The starting design is a 72-residue helical minibinder that rests its first and fourth helices against a haloacid dehalogenase from Gammaproteobacteria. All structures here are computer models, and the effects on binding are predicted from them rather than measured.

Target sequence: MKNSHTDMYIFLDIDGVFIKEDKLGEQTSLDEDVPTIDAACVEHFADIVTQYEQVKIVISSSWQEAFDLSIIKSRFPDSVSCKIEGVTPILTEPAEFFRHQEVLDYLAMTQATDQPWVAIDDIAEHYPPDVPIVVTNPYEGFDRIAALRLHNFLKAASTKN

Starting binder sequence: SIFLYLALRAAKMLYKKLGKPSDKQIEAGFEEFLKDNGLTEEEAKKLVGEEDFEETRKRFVLSVKRYSAGAQ

The two are predicted to dock like this:
Amino acid sequence: MKNSHTDMYIFLDIDGVFIKEDKLGEQTSLDEDVPTIDAACVEHFADIVTQYEQVKIVISSSWQEAFDLSIIKSRFPDSVSCKIEGVTPILTEPAEFFRHQEVLDYLAMTQATDQPWVAIDDIAEHYPPDVPIVVTNPYEGFDRIAALRLHNFLKAASTKN
Amino acid sequence: SIFLYLALRAAKMLYKKLGKPSDKQIEAGFEEFLKDNGLTEEEAKKLVGEEDFEETRKRFVLSVKRYSAGAQ
Repeated sequence: MKNSHTDMYIFLDIDGVFIKEDKLGEQTSLDEDVPTIDAACVEHFADIVTQYEQVKIVISSSWQEAFDLSIIKSRFPDSVSCKIEGVTPILTEPAEFFRHQEVLDYLAMTQATDQPWVAIDDIAEHYPPDVPIVVTNPYEGFDRIAALRLHNFLKAASTKN
Repeated sequence: SIFLYLALRAAKMLYKKLGKPSDKQIEAGFEEFLKDNGLTEEEAKKLVGEEDFEETRKRFVLSVKRYSAGAQ
């Protein structure tokens, strides 16, 4: 009997990942309640995360300042939203690598500091070098290249122990 | 709210455009955000209420500064 089950945390941004960087006039209008996310990007992401029962998704995005978690979850298919467990805390002061600090605060709060994790973000500078991150091209979002990188991380993490 | 979300997205775009904008550029960026959404300041205050408008402006400024803190 082995008691070393590993959760695998994904810290998930949304803009530049599931919303491709807009040009003028393609931005979501004030007439909408919640932005629409890109179906192809979501499909690529869903195809990967549904392969791993131990995946836990935590939102790390400005969306959590503007929208309740239930609203954020509603933008994703059930196969993904069932894995979304929360949002990071939000730093209220300027800080170098502020997204990284928010990730670390979440892991400490949930007593998961020893669990493997990966961030998904279009701004690599949110994180110091040498931490696991899938950096998206914000004009393509979560494309097949990003999906392959996430898959490789999860495969490696899932085969330890 | 959608108004806060759009402001925060504009803050990210301003950072990506300018890297480390000055306070003057941040204020101009917020004015441009309103223009891009077809709003004057008065119209925006009517839309969301004066208190929420001022809170959104404060969060826009803070957001740009948080992004910019790593841009030494």

On the binder's first helix, Tyr5 hydrogen-bonds to the target's Asp15 and nestles against its Pro35, Trp63 and Phe67. Farther along, the binder's Lys12 and Lys16 form salt bridges with an acidic patch made of target Asp13, Glu21 and Asp122. On the fourth helix, binder Arg66 pairs with target Glu65, while its neighbors lie along the target's Pro94, Ala95 and Phe98.

Each variant is made from the best design so far and compared with it. Its mutations are carried forward only if predicted binding improves.

## Variant 1: positions 9 and 13

After mutating arginine 9 to methionine and methionine 13 to glutamine in the first helix, the binder is predicted to hold the target about as tightly as the starting design does. Arg9 only grazes the target, whereas Met9 rests against target Asp15 and Leu24. Gln13 keeps the contact with target Glu21 and adds a hydrogen bond. Contacts with target Thr28 and Phe98 disappear elsewhere, which may offset these gains.

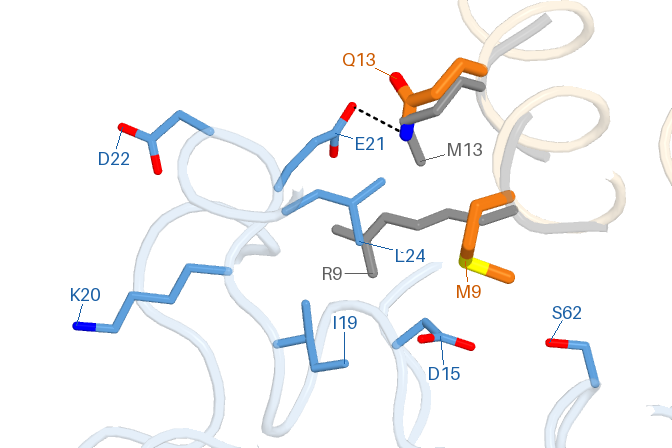
Arginine 9 to methionine and methionine 13 to glutamine near target Asp15, Glu21 and Leu24, with old side chains gray, new ones orange and target residues blue. Each close-up shows one of several predicted models, with close polar atoms joined by dashes; the description keeps to bonds found in a majority of the models.

## Variant 2: position 5

With tyrosine 5 changed to arginine, the modelled binder binds far less tightly. Arginine makes a salt bridge to target Asp15 and still touches target Pro35 and Phe67, but loses target Trp63. A charge pair probably cannot replace the fit of an aromatic ring in this largely hydrophobic site.

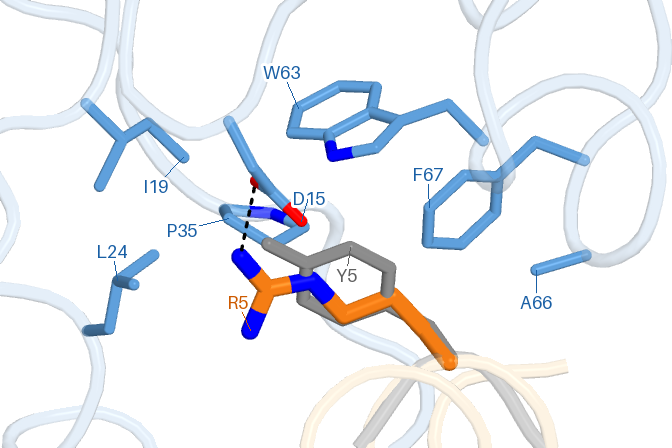
Tyrosine 5 to arginine among target Asp15, Pro35, Trp63 and Phe67.

## Variant 3: positions 6 and 67

Mutating leucine 6 to asparagine and tyrosine 67 to methionine has a roughly neutral influence on predicted binding. In the first helix, Asn6 gives up leucine's contacts with target Thr28 and Leu30. In the fourth, Met67 keeps target Phe98 but loses target Ile123 and His126. New contacts from binder Leu62 and Lys65 to the target loop around Glu93 may compensate.

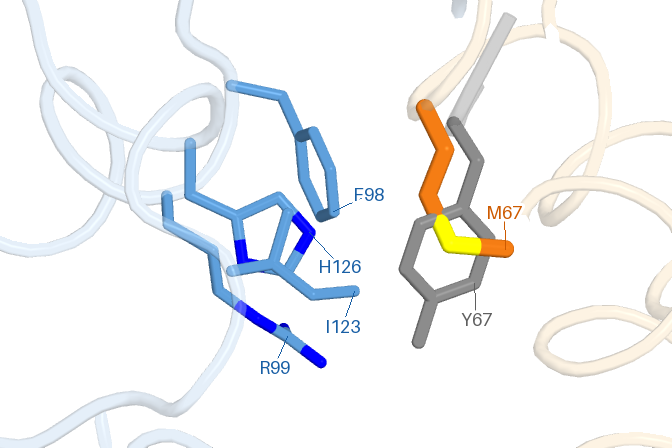
Tyrosine 67 to methionine beside target Phe98, Ile123 and His126.

## Variant 4: position 2

After isoleucine 2 is mutated to tryptophan, the binder is expected to hold the target more loosely. At the start of the first helix, Ile2 touches target Asp33 and Pro35. Tryptophan trades the aspartate for target Ser29 and Val34, while binder Leu6 loses target Leu30. The large ring may disturb the local fit.

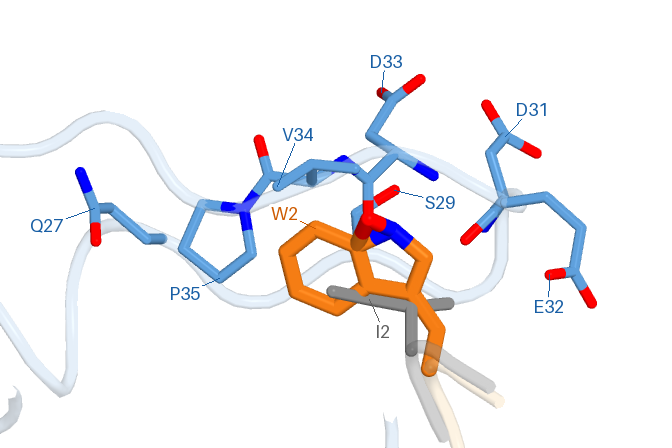
Isoleucine 2 to tryptophan near target Ser29, Asp33, Val34 and Pro35.

## Variant 5: positions 12 and 69

With lysine 12 changed to glutamine and alanine 69 to methionine, predicted binding is weaker. Uncharged Gln12 loses the salt bridges to target Asp13 and Asp122 and a hydrogen bond to the backbone of target Asp15. In the fourth helix, Met69 keeps target Pro94 but loses target Ala95. The missing charge is a plausible cause, though either mutation could contribute.

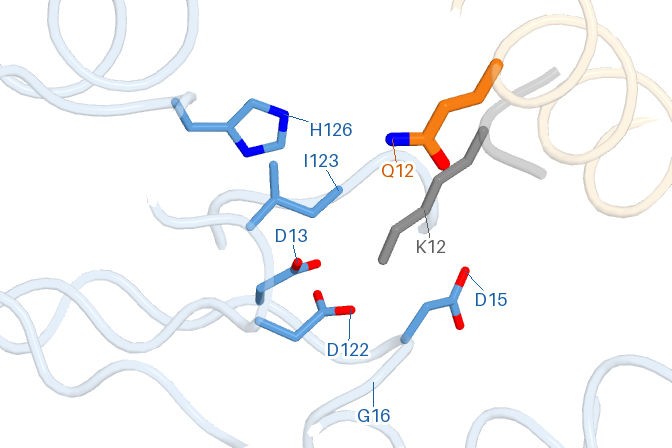
Lysine 12 to glutamine near target Asp13, Asp15, Asp122 and Ile123.

## Variant 6: positions 12 and 66

Mutating lysine 12 to tyrosine and arginine 66 to threonine is predicted to disfavor binding. Tyr12 retains only the contact with target Ile123. Thr66 still touches target Phe98, but lacks arginine's salt bridge to target Glu65 and its hydrogen bond to the backbone of target Leu91. Both mutations remove positive charge facing an acidic surface, and their effects cannot be separated.

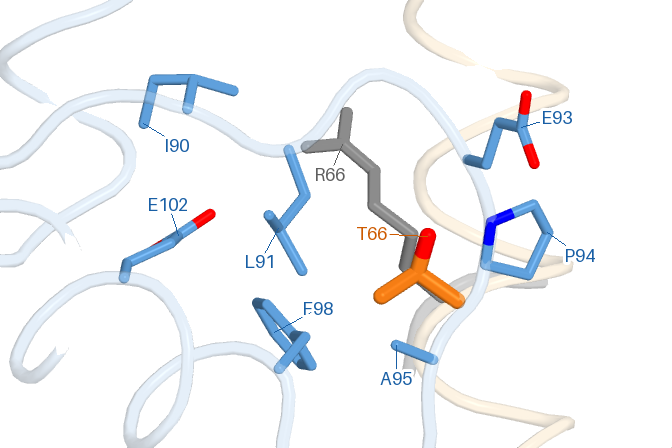
Arginine 66 to threonine near target Leu91, Glu93 and Phe98.

## Variant 7: positions 9 and 70

After mutating arginine 9 to methionine and glycine 70 to histidine, the binder is predicted to hold the target more tightly, making this the best design so far. Met9 again settles against target Asp15 and Leu24. Just past the fourth helix, His70 lies against target Glu96 and Glu125, where glycine only skims the former. Met9 gives no net gain in variant 1, which hints that His70 matters, but neither is tested alone.

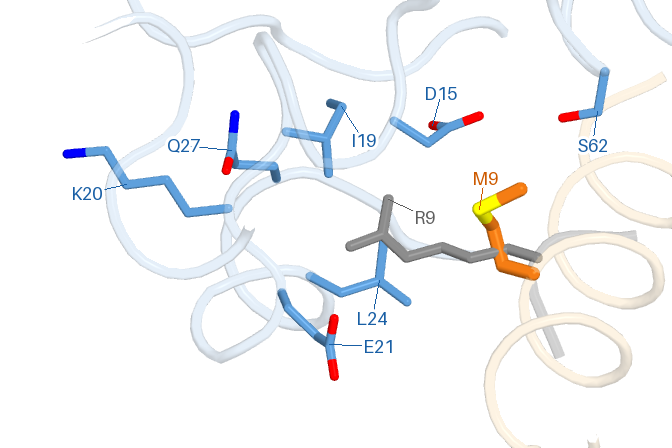
Arginine 9 to methionine near target Asp15, Ile19, Glu21 and Leu24.

## Variant 8: position 62

With leucine 62 changed to isoleucine, the modelled binder binds about as tightly as before. Both side chains reach from the fourth helix to target Thr92, suggesting that this contact is indifferent to where the side chain branches.

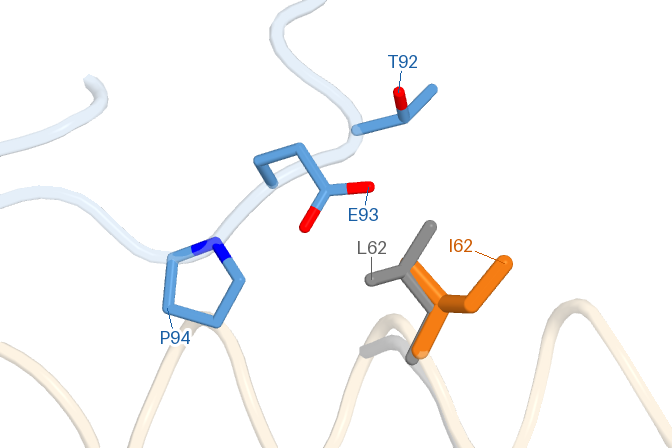
Leucine 62 to isoleucine beside target Thr92, Glu93 and Pro94.

## Variant 9: position 36

Mutating aspartate 36 to asparagine has little influence on predicted binding. Neither residue at this second-helix position makes lasting contact with the target, so the lost negative charge presumably matters little.

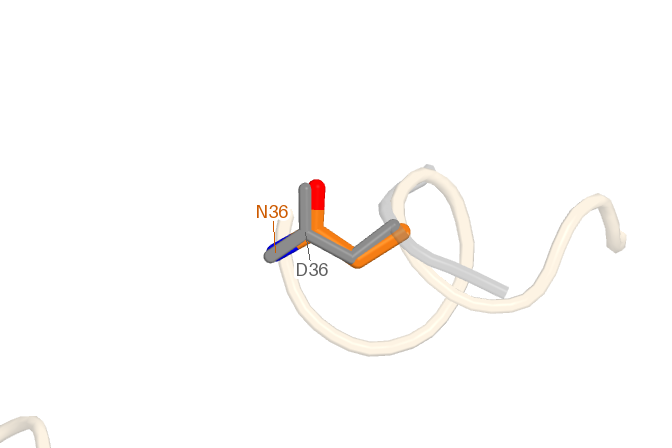
Aspartate 36 to asparagine, with no target residue close enough to draw.

## Variant 10: positions 8 and 9

After mutating leucine 8 to methionine and methionine 9 to glutamate, the binder is expected to hold on more loosely. Met8 keeps target Ser62 but loses target Glu65. Glu9 has the same neighbors as the methionine it replaces, yet brings a negative charge close to target Asp15. Repulsion is a likely cost, possibly alongside the poorer fit at position 8.

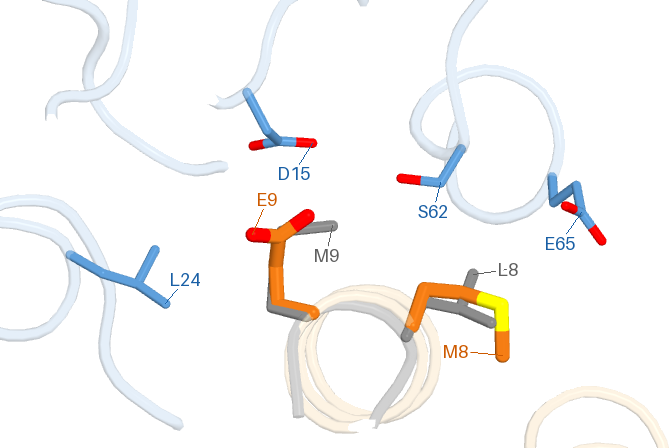
Leucine 8 to methionine and methionine 9 to glutamate near target Asp15, Leu24, Ser62 and Glu65.

## Variant 11: positions 39 and 69

With leucine 39 changed to methionine and alanine 69 to leucine, the binder is predicted to bind less tightly. Met39, in a binder loop, makes fuller contact with target Leu30, and Leu69 touches target Pro94 and Ala95 just as alanine does. These contacts do not explain the loss, though position 69 also grows in variant 5.

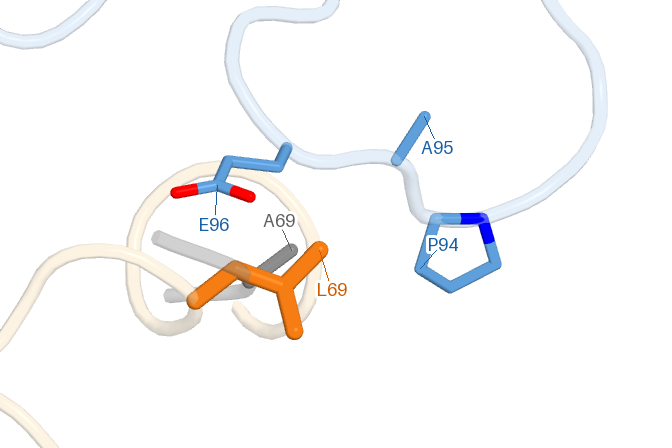
Alanine 69 to leucine beside target Pro94, Ala95 and Glu96.

## Variant 12: position 2

Mutating isoleucine 2 to tyrosine disfavors binding in the model. Tyrosine keeps target Leu30 and Pro35 and gains a hydrogen bond to target Gln27, but loses target Asp33. Together with the tryptophan result, this suggests that a bulky ring suits the site poorly, even when it brings a hydrogen bond.

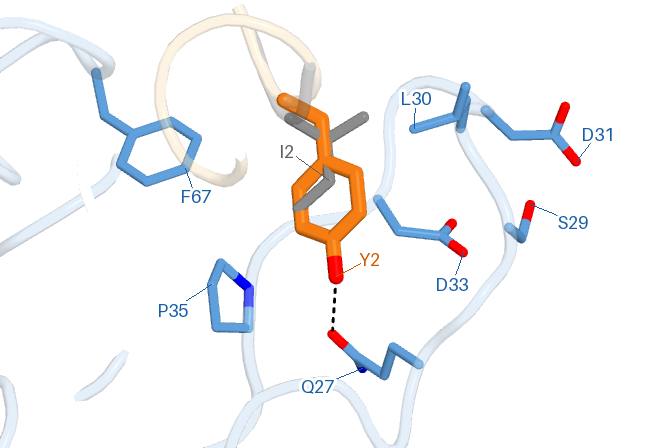
Isoleucine 2 to tyrosine near target Gln27, Leu30, Asp33 and Pro35.

## Variant 13: position 71

After alanine 71 is mutated to valine, the binder is predicted to hold on more tightly and becomes the best design so far. Neither side chain, in the binder's tail, steadily touches the target. Binder Tyr67 does regain the contact with target Phe98 lost in variant 7, so the benefit may be indirect.

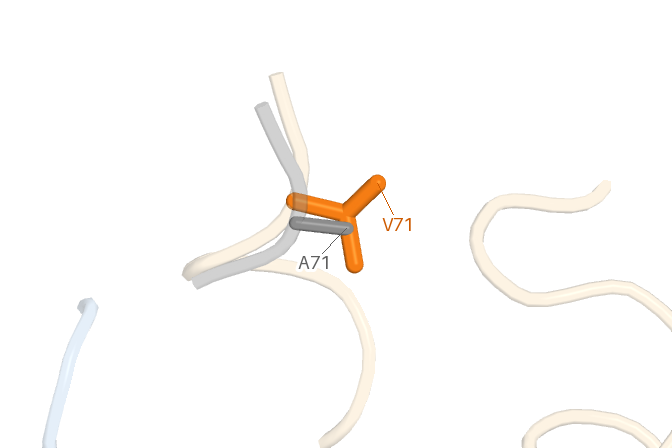
Alanine 71 to valine, with no target residue near enough to show.

## Variant 14: position 39

With leucine 39 changed to isoleucine, predicted binding stays about the same. Either hydrophobic side chain leans on target Leu30, and a new contact between binder Ile2 and target Glu32 brings no evident benefit.

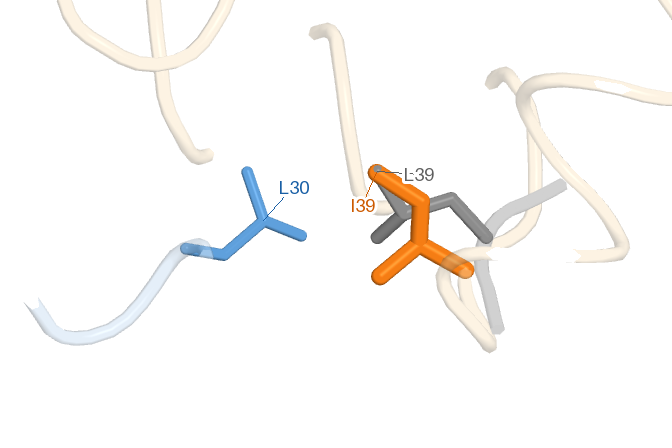
Leucine 39 to isoleucine beside target Leu30.

## Variant 15: positions 24 and 58

Mutating lysine 24 to glutamate and lysine 58 to arginine is predicted to favor binding, and both join the best design so far. These positions, in the second and fourth helices, have no lasting target contact before or after. Binder Tyr67 gains a backbone hydrogen bond to target His126, but the contacts do not reveal how either mutation helps.

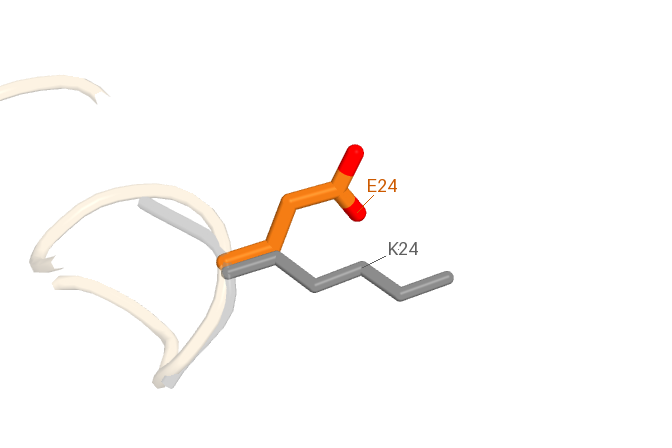
Lysine 24 to glutamate, with no target residue close enough to appear.

## Variant 16: positions 2 and 12

After mutating isoleucine 2 to tryptophan and lysine 12 to arginine, the binder is expected to hold the target more loosely. Trp2 exchanges target Leu30 for target Val34. Arg12 keeps the salt bridge to target Asp122 and adds one to target Glu21, but loses the hydrogen bond to the backbone of target Asp15. Since Trp2 alone is unfavorable in variant 4, arginine need not be responsible.

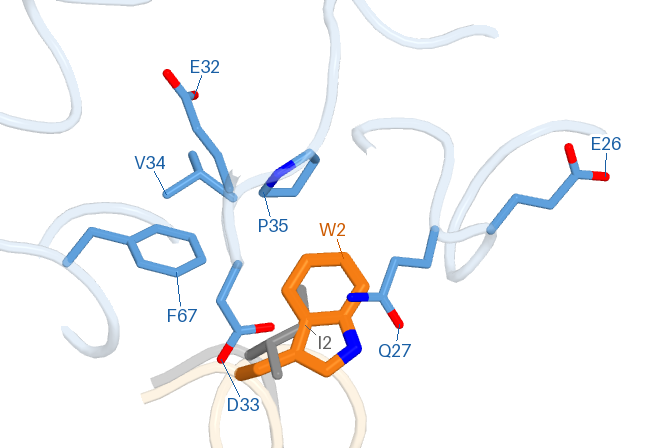
Isoleucine 2 to tryptophan near target Asp33, Val34 and Pro35.

## Variant 17: position 2

With isoleucine 2 changed to asparagine, the modelled binder binds about as tightly as the best design so far. Asparagine gives up contacts with target Leu30, Asp33 and Pro35 for a hydrogen bond to the backbone of target Ser29. Modest size therefore seems more important here than hydrophobicity.

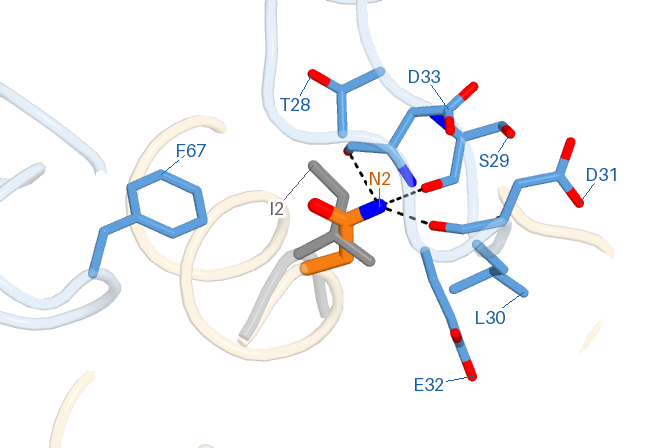
Isoleucine 2 to asparagine near target Ser29, Leu30 and Asp33.

## Variant 18: position 69

Mutating alanine 69 to glutamate is predicted to disfavor binding. Glu69 keeps target Pro94 and Ala95 and reaches target Glu96, while binder Tyr15 loses target Ile123 and binder Tyr67 loses its hydrogen bond to target His126. Like charges may contribute, but added bulk would also account for the variants carrying methionine or leucine here.

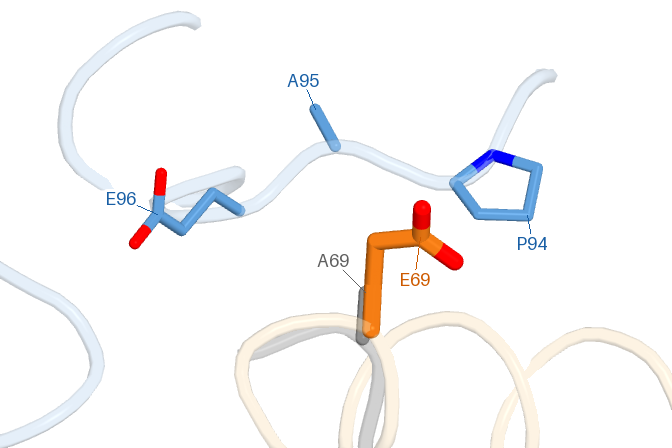
Alanine 69 to glutamate beside target Pro94, Ala95 and Glu96.

## Variant 19: positions 15 and 66

With tyrosine 15 changed to phenylalanine and arginine 66 to phenylalanine, the binder is predicted to bind less tightly. In the first helix, Phe15 loses touch with target Ile123. Phe66 lies against target Leu91, Glu93, Pro94 and Phe98, but cannot reproduce arginine's salt bridge or hydrogen bond. Binder Tyr67 also loses target Phe98 and its hydrogen bond to target His126. Either mutation could account for the decline.

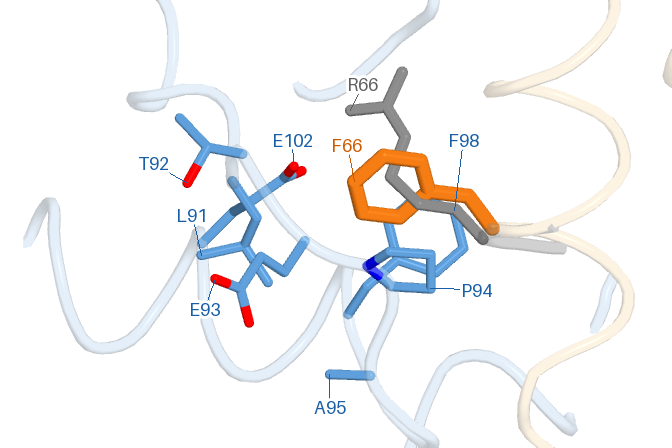
Arginine 66 to phenylalanine near target Leu91, Glu93, Pro94 and Phe98.

## The final design and what the target favors

The best design overall is variant 15, which is predicted to bind far better than the start and has a confidently modelled interface. It carries arginine 9 to methionine, lysine 24 to glutamate, lysine 58 to arginine, glycine 70 to histidine and alanine 71 to valine.

Final binder sequence: SIFLYLALMAAKMLYKKLGKPSDEQIEAGFEEFLKDNGLTEEEAKKLVGEEDFEETRRRFVLSVKRYSAHVQ

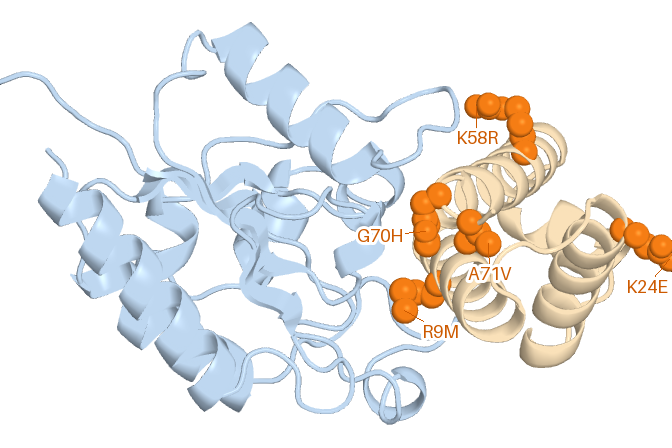
The whole final complex, with the target pale blue, the binder pale orange and side chains that differ from the start shown as orange spheres.

The predictions favor an aromatic anchor supported by well-placed positive charges. The clearest case is binder Tyr5, which combines a hydrogen bond to target Asp15 with a ring against target Pro35, Trp63 and Phe67. The binder's Lys12 and Lys16 serve the acidic patch around target Asp122, and its Arg66 pairs with target Glu65. Keeping these charges looks preferable, although positions 12 and 66 change only alongside other mutations and position 16 is untested.

Around this core, the predictions favor binder Met9 against target Leu24 together with binder His70 against target Glu96 and Glu125. They also favor the binder's Val71 and the combination of Glu24 and Arg58, for reasons direct contacts leave open. Binder positions 39 and 62 accept leucine or isoleucine, position 2 accepts isoleucine or asparagine, and position 69 fares best as alanine.

On the binder, the predictions argue against large rings at position 2, arginine at 5, extra bulk at 69 and, less certainly, a negative charge at 9. Added contacts alone are a poor guide, since several variants gain them while predicted binding weakens.